# Designing a nanobody against a Kingella PepSY domain-containing protein

The target is a PepSY domain-containing protein from Kingella, possibly a single domain of it: MKPQLKWLAAALLLTSSLAATAEPQRIATDDEQNAIRMAKRISHGGLLVSTDKDWFNWDVNILSGCTYYRIEVSHSTGQVSSVKKDKLCGNPEALRELRAQAAEFRRTTNY

The starting binder is a nanobody (VHH): QVQLQESGGGLVQAGGSLRLSCAASGNIFSLYAIGWYRQAPGKEREFVAAISTRGLTLYADSVKGRFTISRDNAKNTVYLQMNSLKPEDTAVYYCASGNGYYWGQGTQVTVSS

The predicted pose of the binder on its target:
């Protein structure tokens, strides 16, 4: 597990306050926060559905309106390296599922 | 179910070469970067090398210039070519997916002096 950064030091103070009253939450690192910021510029905001990390990229998945964005942000450049979109305007079942995933993601993270 | 499986470990003399293979299930191979870690007795597991689904590579400083990671998309396999082996390369080598969730069982590499 990656150690927490300066952003997380402030969030650790919040999480130690909340640990007696709330479920544990994953705290974003500085590079994760940058990846989310970069991805949201592409998607024009929206709901975070999930984030994943590997050695090369953050994968940031965002539902913006009825469009599902899957965005890769390179660790080495800090820049967006891939954007894929699926328009789901005609698929209310998929939209409901993605909105449920976003709500769960928000509940289990501090974003 | 075995989703990542290493092979190719063994005993080799210092200065020698060995090629490790990591066979991956097709869904793992296509979705995740794949990489190698190693762990010597009594030491923490350390990163060795990784390759992205698009073929970008990353190496630990201790192996740069001696090890080469590659992928064969037809065989869903990632290779680690290890040249100029040193006794300090002795470890169990694990392949892993980039999200950290899938791991092989490990293959022993022993480099004798």
């Amino acid at each position: 597990m990656k150690p927490q950064l300066k952003w997380l030091a402030a969030a650790l103070l919040l999480t130690s306050s909340l640990a007696a009253t709330a479920e544990p939450q994953r705290i974003a690192t500085d590079d994760e926060q940058n990846a989310i910021r970069m991805a949201k510029r592409i998607s024009h905001g929206g709901l975070l559905v999930s984030t994943d990390k590997d050695w090369f990229n953050w994968d940031v998945n965002i539902l913006s309106g009825c469009t599902y964005y899957r965005i890769e942000v390179s660790h080495s450049t800090g820049q967006v390296s891939s954007v894929k979109k699926d328009k789901l305007c005609g698929n209310p079942e998929a939209l409901r599922e993605l909105r449920a995933q976003a709500a769960e993601f928000r509940r289990t993270t501090n974003y | 179910q075995v989703q990542l499986q290493e092979s190719g470990g063994g005993l080799v003399q210092a200065g020698g070469s060995l090629r490790l293979s990591c066979a991956a299930s097709g869904n793992i191979f296509s979705l995740y970067a794949i990489g190698w870690y190693r762990q010597a007795p009594g030491k923490e597991r350390e990163f060795v090398a990784a390759i992205s689904t698009r073929g970008l590579t990353l190496y630990a400083d201790s192996v740069k210039g001696r090890f080469t990671i590659s992928r064969d998309n037809a065989k869903n396999t990632v290779y680690l070519q290890m040249n100029s082996l040193k006794p300090e390369d002795t470890a169990v080598y694990y392949c892993a997916s980039g999200n950290g969730y899938y791991w092989g069982q490990g293959t022993q590499v022993t480099v004798s002096s």

Residues are numbered sequentially along each chain, without an antibody numbering scheme. All structures and outcomes here come from computation, and none was measured in an experiment.

The target site combines a loop carrying D54, W55 and F56 with strand residues D52, K53, Y68 to R70, E72 and K84 to D86. At the start, the binder's A33, Y37, F47 and A50 surround target W55, while its A33, A50, S52, L56 and L58 meet target F56. Swaps always refer to the binder, and each mutant is built from and compared with the best design so far.

## CDR1, CDR2 and the target's strands

What happens with S30R in CDR1 and R54G in CDR2?

Prediction: The mutant scores above the starting design, and both swaps are kept. Binder R54 gives up a salt bridge to target E72, while the new R30 only grazes target K84, where serine had no steady contact. These contacts do not explain the gain.

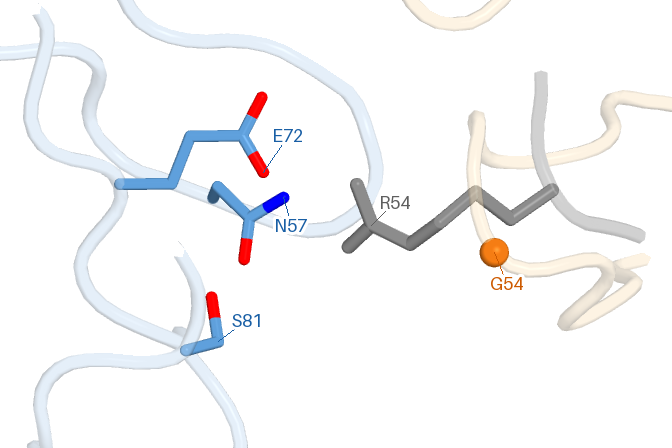
R54G near target N57, E72 and S81, with the old side chain gray, the new one orange and target residues blue. In every panel, a dashed line is a polar contact in that particular model; some don't hold up in repeat predictions, and the text doesn't count them.

How do L31W and I34L in CDR1 fare together with Y101K in CDR3?

Prediction: They score above the best design so far, and all three carry forward. Binder L31 rested against target R70 alone, whereas tryptophan spreads across target Y68, R70, K84 and D86 and adds a backbone hydrogen bond to R70. Its broad ring plausibly suits these long and aromatic side chains.

Nearby, binder R30 gains a salt bridge to target D86, binder Y32 settles against target R70, and binder T53 hydrogen-bonds to target K84. Position 34 still just brushes target W55, and position 101 loses its hydrogen bond to target D52.

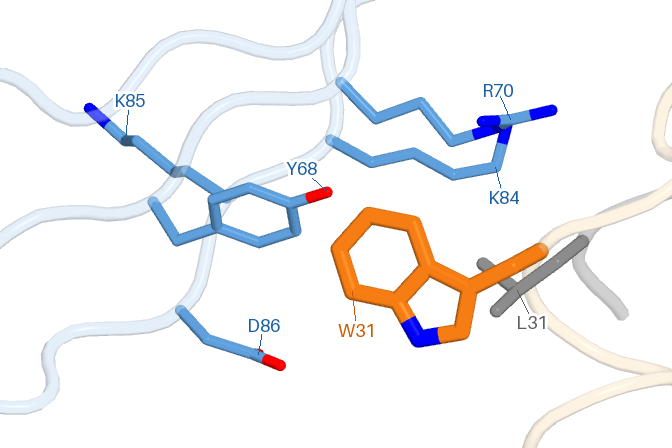
L31W among target Y68, R70, K84, K85 and D86.

What if R30S in CDR1 is paired with S52F in CDR2?

Prediction: This mutant scores far below the best design so far, and no reliable binding mode emerges. Serine cannot replace binder R30's salt bridge to target D86. Phenylalanine may also be too large where binder S52 lay against target F56.

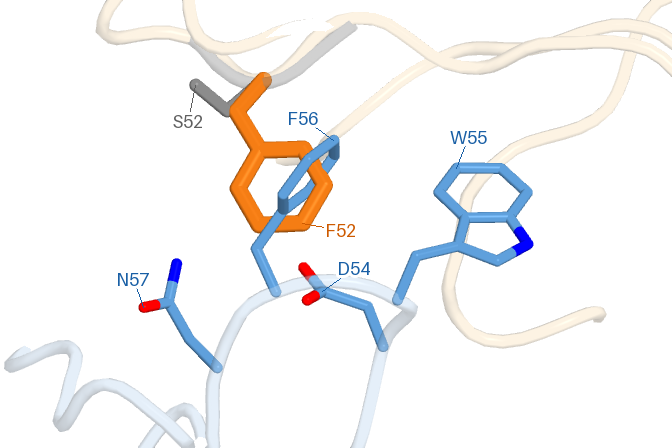
S52F laid onto the earlier design's pose, beside target D54, W55, F56 and N57.

## Around target W55 and its neighbors

Where do Y32V in CDR1 and G98P in CDR3 leave the design?

Prediction: They leave it scoring far below the best design so far. Proline fits against target D54 and W55, which glycine only skimmed, but valine loses the tyrosine's contact with target R70. Binder W31 also leaves target D86, and binder A33 trades target F56 for D54. New hydrogen bonds from binder T53 to target E72 and binder N99 to the target K53 backbone apparently do not compensate.

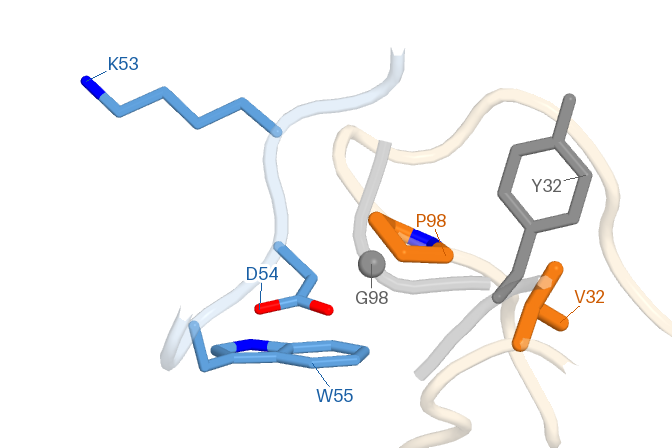
G98P and Y32V near target K53, D54 and W55, with the old binder laid onto the new pose.

What do A96W and S97I do in CDR3?

Prediction: Together they score far below the best design so far. Tryptophan touches target W55 as lightly as alanine did, and isoleucine loses serine's faint contact with it. Binder R30 loses its bridge to target D86, and binder T53 moves its hydrogen bond from target K84 to E72. The added bulk may shift the binder on the strands.

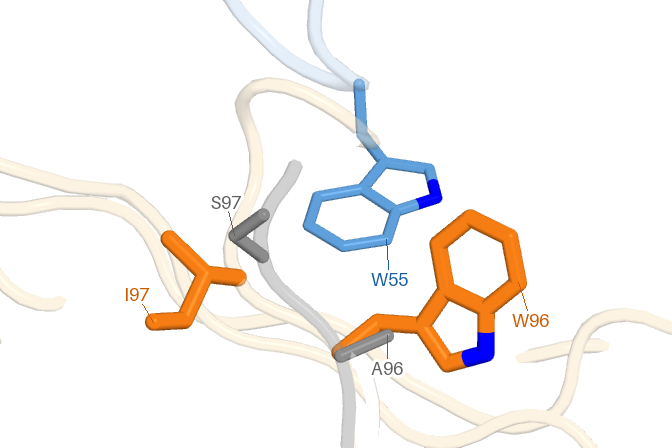
A96W and S97I near target W55.

How does the binder respond to G35N in CDR1 and A50P in CDR2?

Prediction: It scores far below the best design so far and cannot be placed with confidence. Binder G35 was only marginally in contact with target W55, but binder A50 sat against both target W55 and F56. Proline lacks a backbone NH and could distort the strand supporting that contact.

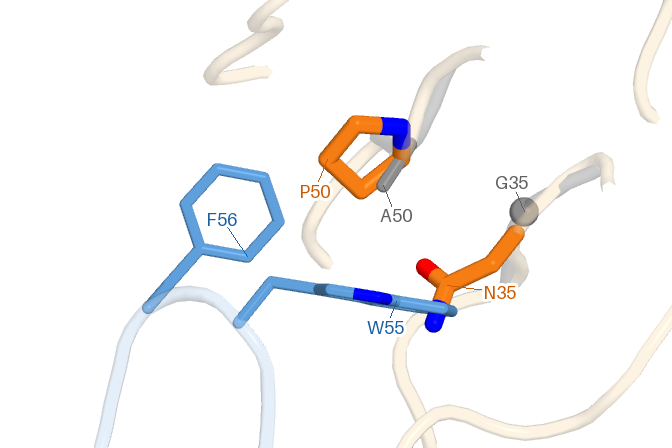
A50P and G35N laid onto the earlier design's pose, beside target W55 and F56.

## The R70 patch and the surrounding loops

What follows from R30K and W31D in CDR1?

Prediction: The pair scores below the best design so far. Lysine keeps the positive charge but not the bridge to target D86. Aspartate holds none of the tryptophan's contacts, despite target R70 and K84 nearby, which suggests that surface coverage matters more here than opposite charge. The links from binder Y32 to target R70 and binder T53 to target K84 also disappear.

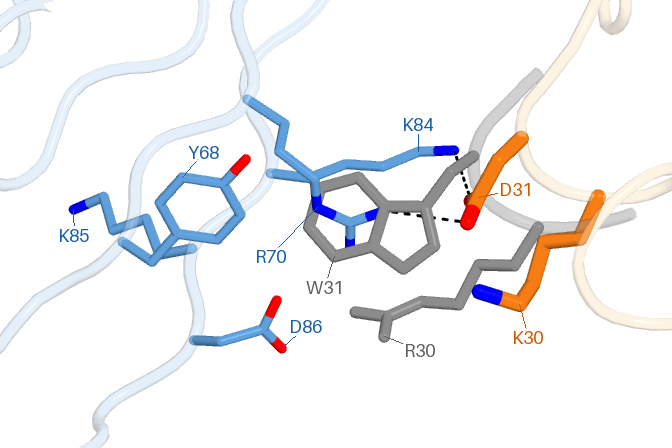
W31D and R30K near target Y68, R70, K84, K85 and D86.

How do G35I, L56A and N99R, one in each CDR, work out?

Prediction: The mutant scores far below the best design so far, with its placement uncertain. Isoleucine adds branched bulk near target W55, and alanine shortens the leucine that covered target F56. Arginine could in principle pair with target D52, but it is much longer than the asparagine that rested there. Any of the three could be responsible.

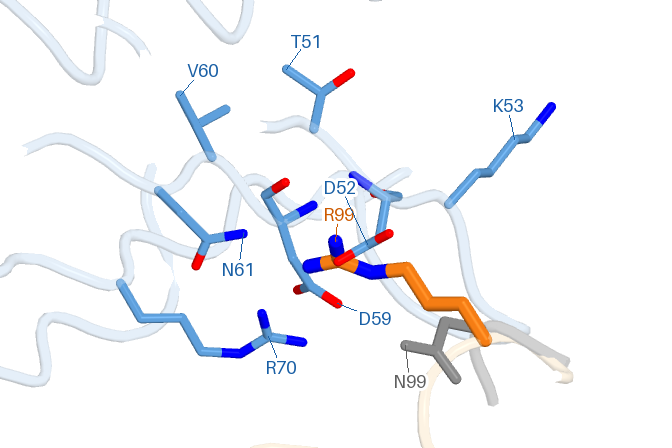
N99R laid onto the earlier design's pose, near target D52, K53, D59 and R70.

What about Y32N and A33I in CDR1, with S97A in CDR3?

Prediction: This combination scores far below the best design so far and yields no dependable pose. Asparagine removes the ring that lay on target R70, and isoleucine may crowd the spot where alanine met target W55 and F56. Binder S97 had only a glancing contact with target W55.

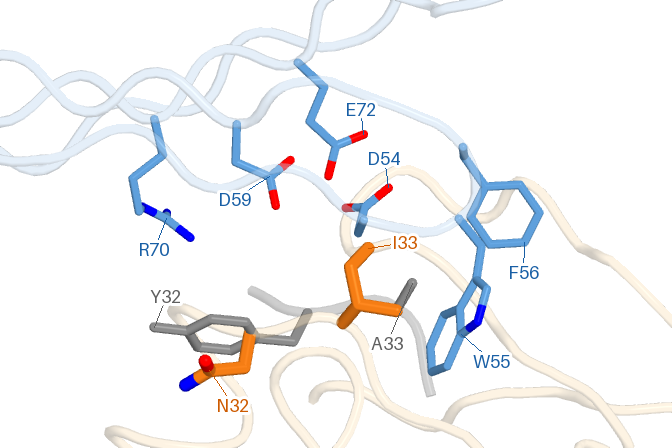
A33I and Y32N near target D54, W55, F56 and R70.

What happens when R30S, W31L and L34I restore the starting CDR1?

Prediction: The result scores far below the best design so far. Serine loses the bridge to target D86, and leucine only grazes target R70 where tryptophan covered a whole patch. Binder Y32 leaves target R70, and binder T53 loses its hydrogen bond to target K84. Position 34 brushes target W55 either way, so positions 30 and 31 are the likelier causes.

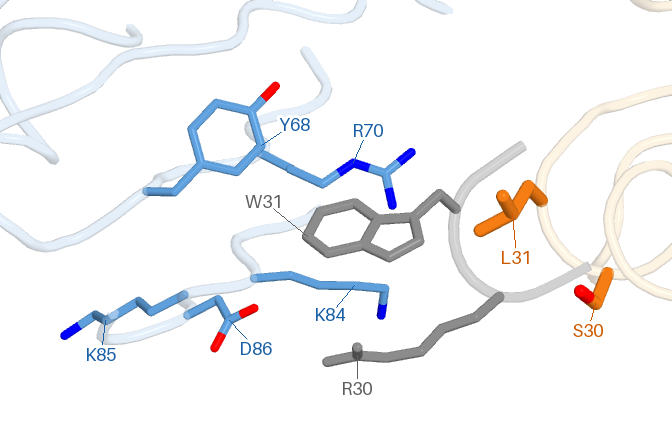
W31L and R30S near target Y68, R70, K84, K85 and D86.

How does R30S in CDR1 fare alongside T53H in CDR2?

Prediction: The two swaps score below the best design so far. Histidine hydrogen-bonds to and leans on target E72, replacing threonine's equivalent contacts with target K84. Serine skims target K84 instead of bridging to D86, and binder W31 loses both its contact with target D86 and its hydrogen bond to target R70. These neighboring contacts seem to support one another.

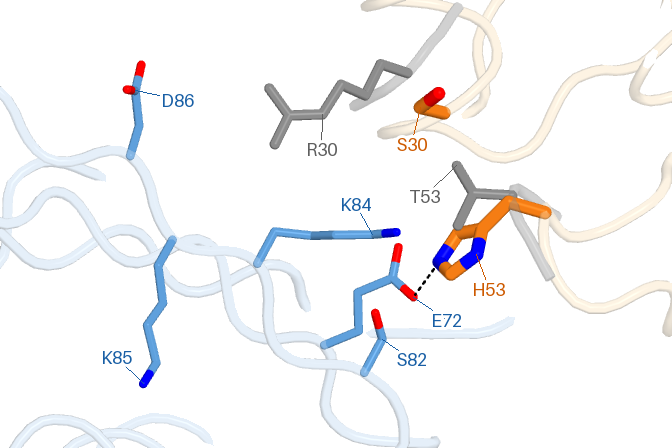
T53H and R30S near target E72, K84 and D86.

## The W55–F56 pair and the flanking strands

What comes of L34F in CDR1 with A50P in CDR2?

Prediction: This mutant scores far below the best design so far, without a trustworthy pose. Binder L34 hardly met target W55, so a larger ring may mainly disturb the nanobody's own core. Both mutants containing A50P lose a clear pose, which casts suspicion on proline beside target W55 and F56 without isolating it.

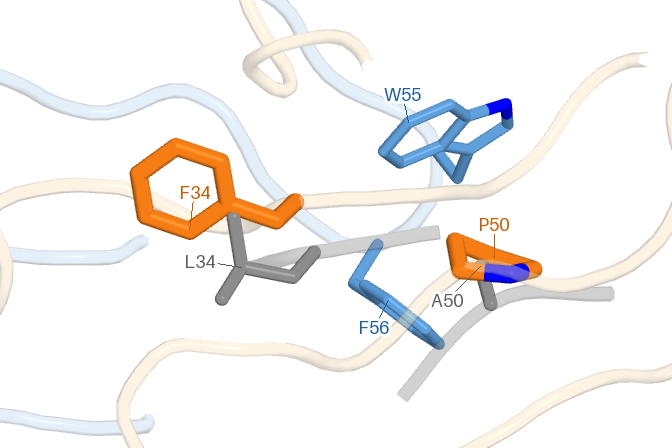
A50P and L34F near target W55 and F56.

How do R30P, Y32W and A33Y affect CDR1?

Prediction: The trio scores far below the best design so far, and the model settles on no convincing arrangement. Proline removes the charge that paired with target D86, and tryptophan enlarges the ring on target R70. Tyrosine, like isoleucine earlier, may overfill the alanine's space against target W55 and F56.

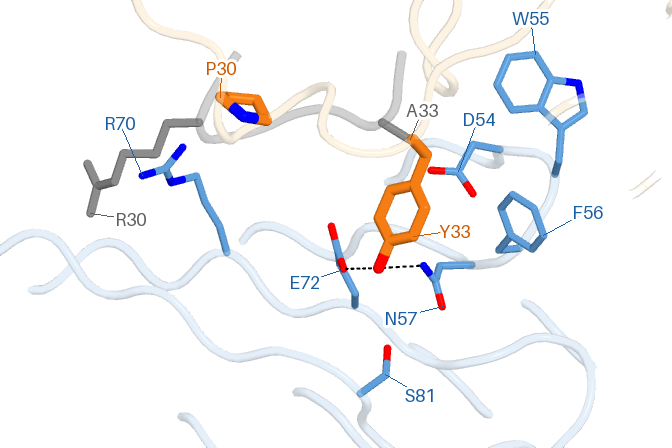
A33Y and R30P near target W55, F56, R70 and E72.

What is the effect of G35D in CDR1 and S97T in CDR3?

Prediction: This mutant scores above the best design so far, and both swaps are retained. Aspartate hydrogen-bonds to target W55, which glycine scarcely reached, presumably accepting the bond from the indole NH. Threonine loses serine's light touch on that residue. The bond is a plausible source of the gain, though the swaps are not separated, and the earlier G35N and G35I came with other changes.

The surroundings adjust too. Binder A33 and Y37 release target W55 as binder L58 picks it up, binder A33 meets target D54, and binder N99 hydrogen-bonds to target D52.

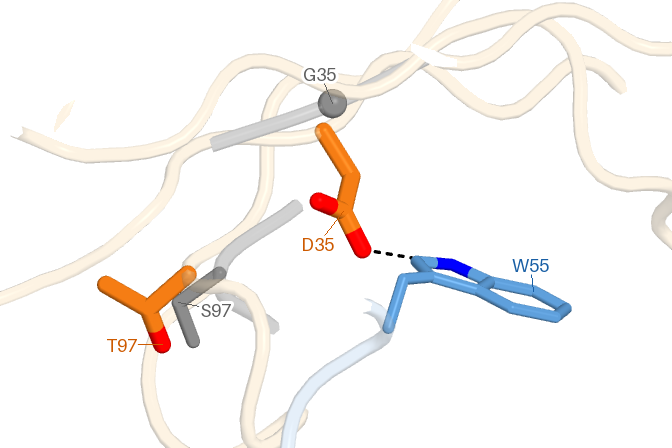
G35D and S97T near target W55.

What if Y32V in CDR1 joins S52F and L58I in CDR2?

Prediction: The design scores far below the best design so far and has no well-defined pose. Valine removes the ring on target R70, phenylalanine again adds bulk against target F56, and isoleucine reshapes a leucine that spanned target W55 and F56.

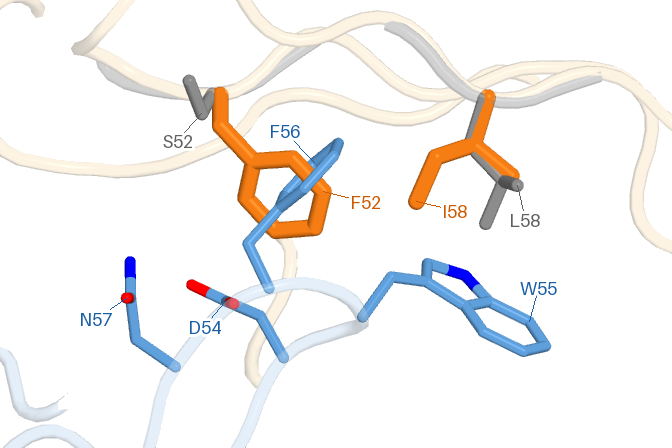
S52F and L58I laid onto the earlier design's pose, beside target D54, W55, F56 and N57.

And how do Y32V and L58I fare without S52F?

Prediction: They too score far below the best design so far. A pose is recovered, suggesting that S52F contributed to its loss. Yet valine only grazes target R70, and isoleucine keeps target F56 but misses W55. Binder R30 and T53 lose their hold on target D86 and K84, which a new salt bridge from binder K101 to target D52 does not appear to offset.

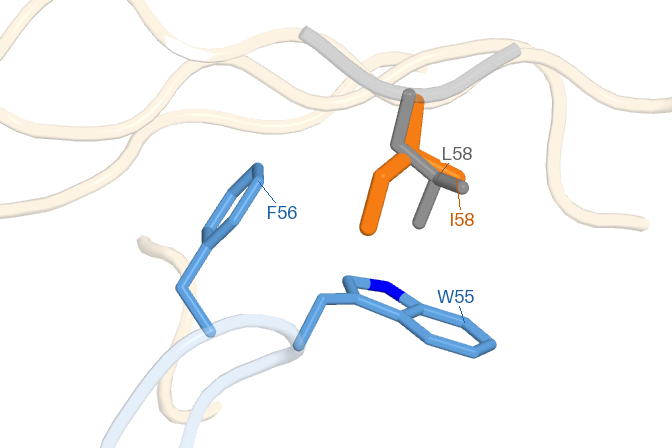
L58I beside target W55 and F56.

What results from R30K in CDR1 with S52D and L58F in CDR2?

Prediction: The mutant scores far below the best design so far, and its position on the target is unresolved. Aspartate brings a charge to the nonpolar face of target F56, and phenylalanine may not fit where leucine met target W55 and F56. Lysine already missed target D86 in an earlier mutant.

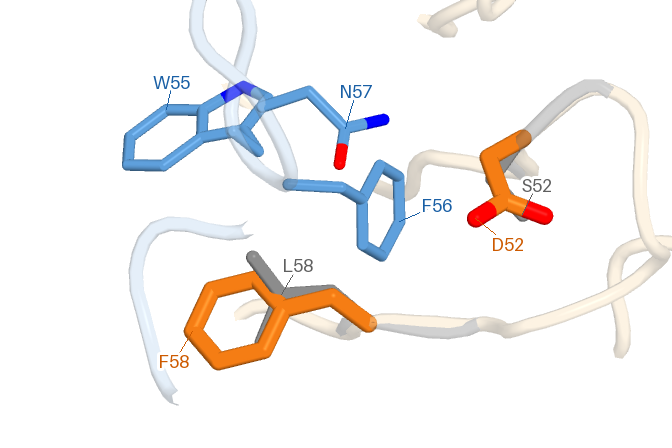
L58F and S52D laid onto the earlier design's pose, beside target W55, F56 and N57.

How do W31I and L34M in CDR1 perform with T97S in CDR3?

Prediction: They score far below the best design so far, with no credible pose. Neither binder L34 nor T97 had a steady target contact, whereas binder W31 covered target Y68, R70 and K84 to D86. Losing that ring is the likeliest cause, consistent with the aspartate and leucine mutants.

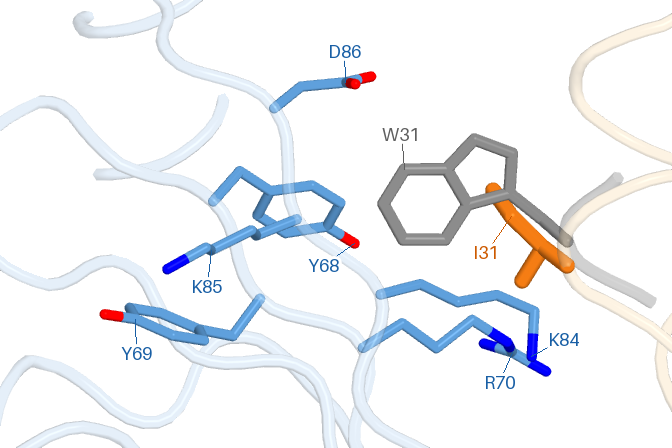
W31I laid onto the earlier design's pose, near target Y68, R70, K84, K85 and D86.

What do T53G and L56H do in CDR2?

Prediction: This pair scores far below the best design so far. Glycine gives up threonine's hydrogen bond and packing with target K84, and binder W31 loses touch with target K85. Histidine still lies against target F56, though its polar ring may suit that surface less well than leucine.

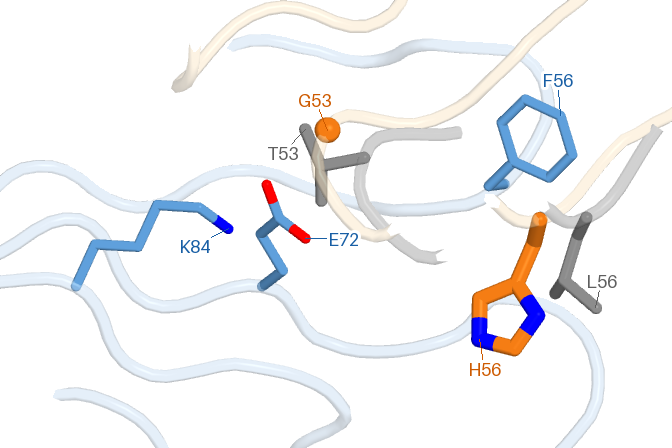
T53G and L56H near target F56, E72 and K84.

## What this target wants from a binder

The best design overall carries S30R, L31W, I34L, G35D, R54G, S97T and Y101K. It scores far above the start and has a confidently predicted interface.

Its sequence is: QVQLQESGGGLVQAGGSLRLSCAASGNIFRWYALDWYRQAPGKEREFVAAISTGGLTLYADSVKGRFTISRDNAKNTVYLQMNSLKPEDTAVYYCATGNGKYWGQGTQVTVSS

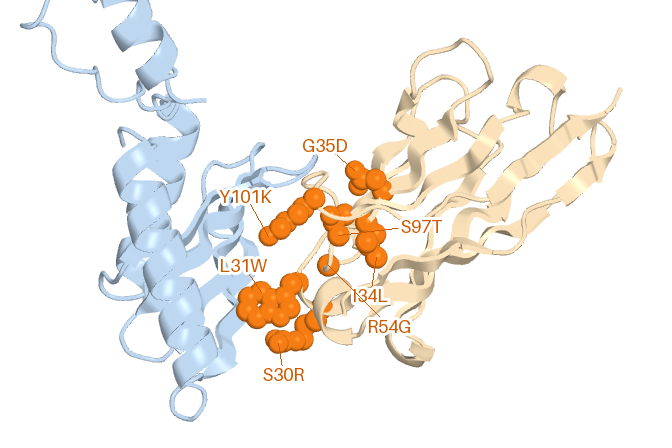
The whole final complex, with the target pale blue, the binder pale orange and side chains that differ from the start as orange spheres.

On the target's strands, the predictions favor a broad aromatic side chain at binder position 31, with tryptophan covering target Y68, R70 and K84 to D86. They favor flanking it with binder R30 for a salt bridge to target D86, binder Y32 for a ring against target R70, and binder T53 for a hydrogen bond to target K84.

At the target's loop, they favor nonpolar binder F47, A50, L56 and L58 around target W55 and F56, with small residues at binder positions 33 and 52. Binder D35 supplies a hydrogen-bond acceptor for target W55, and binder N99 a polar partner for target D52.

Since every mutant combines swaps, the cautions are inferences. The predictions argue against shrinking binder W31 or Y32, adding bulk at 33, 52 or 96, placing proline at 50, and trading contacts with target K84 for E72. Even the conservative R30K and L58I lose modelled contacts, so shape appears to matter alongside charge and hydrophobicity.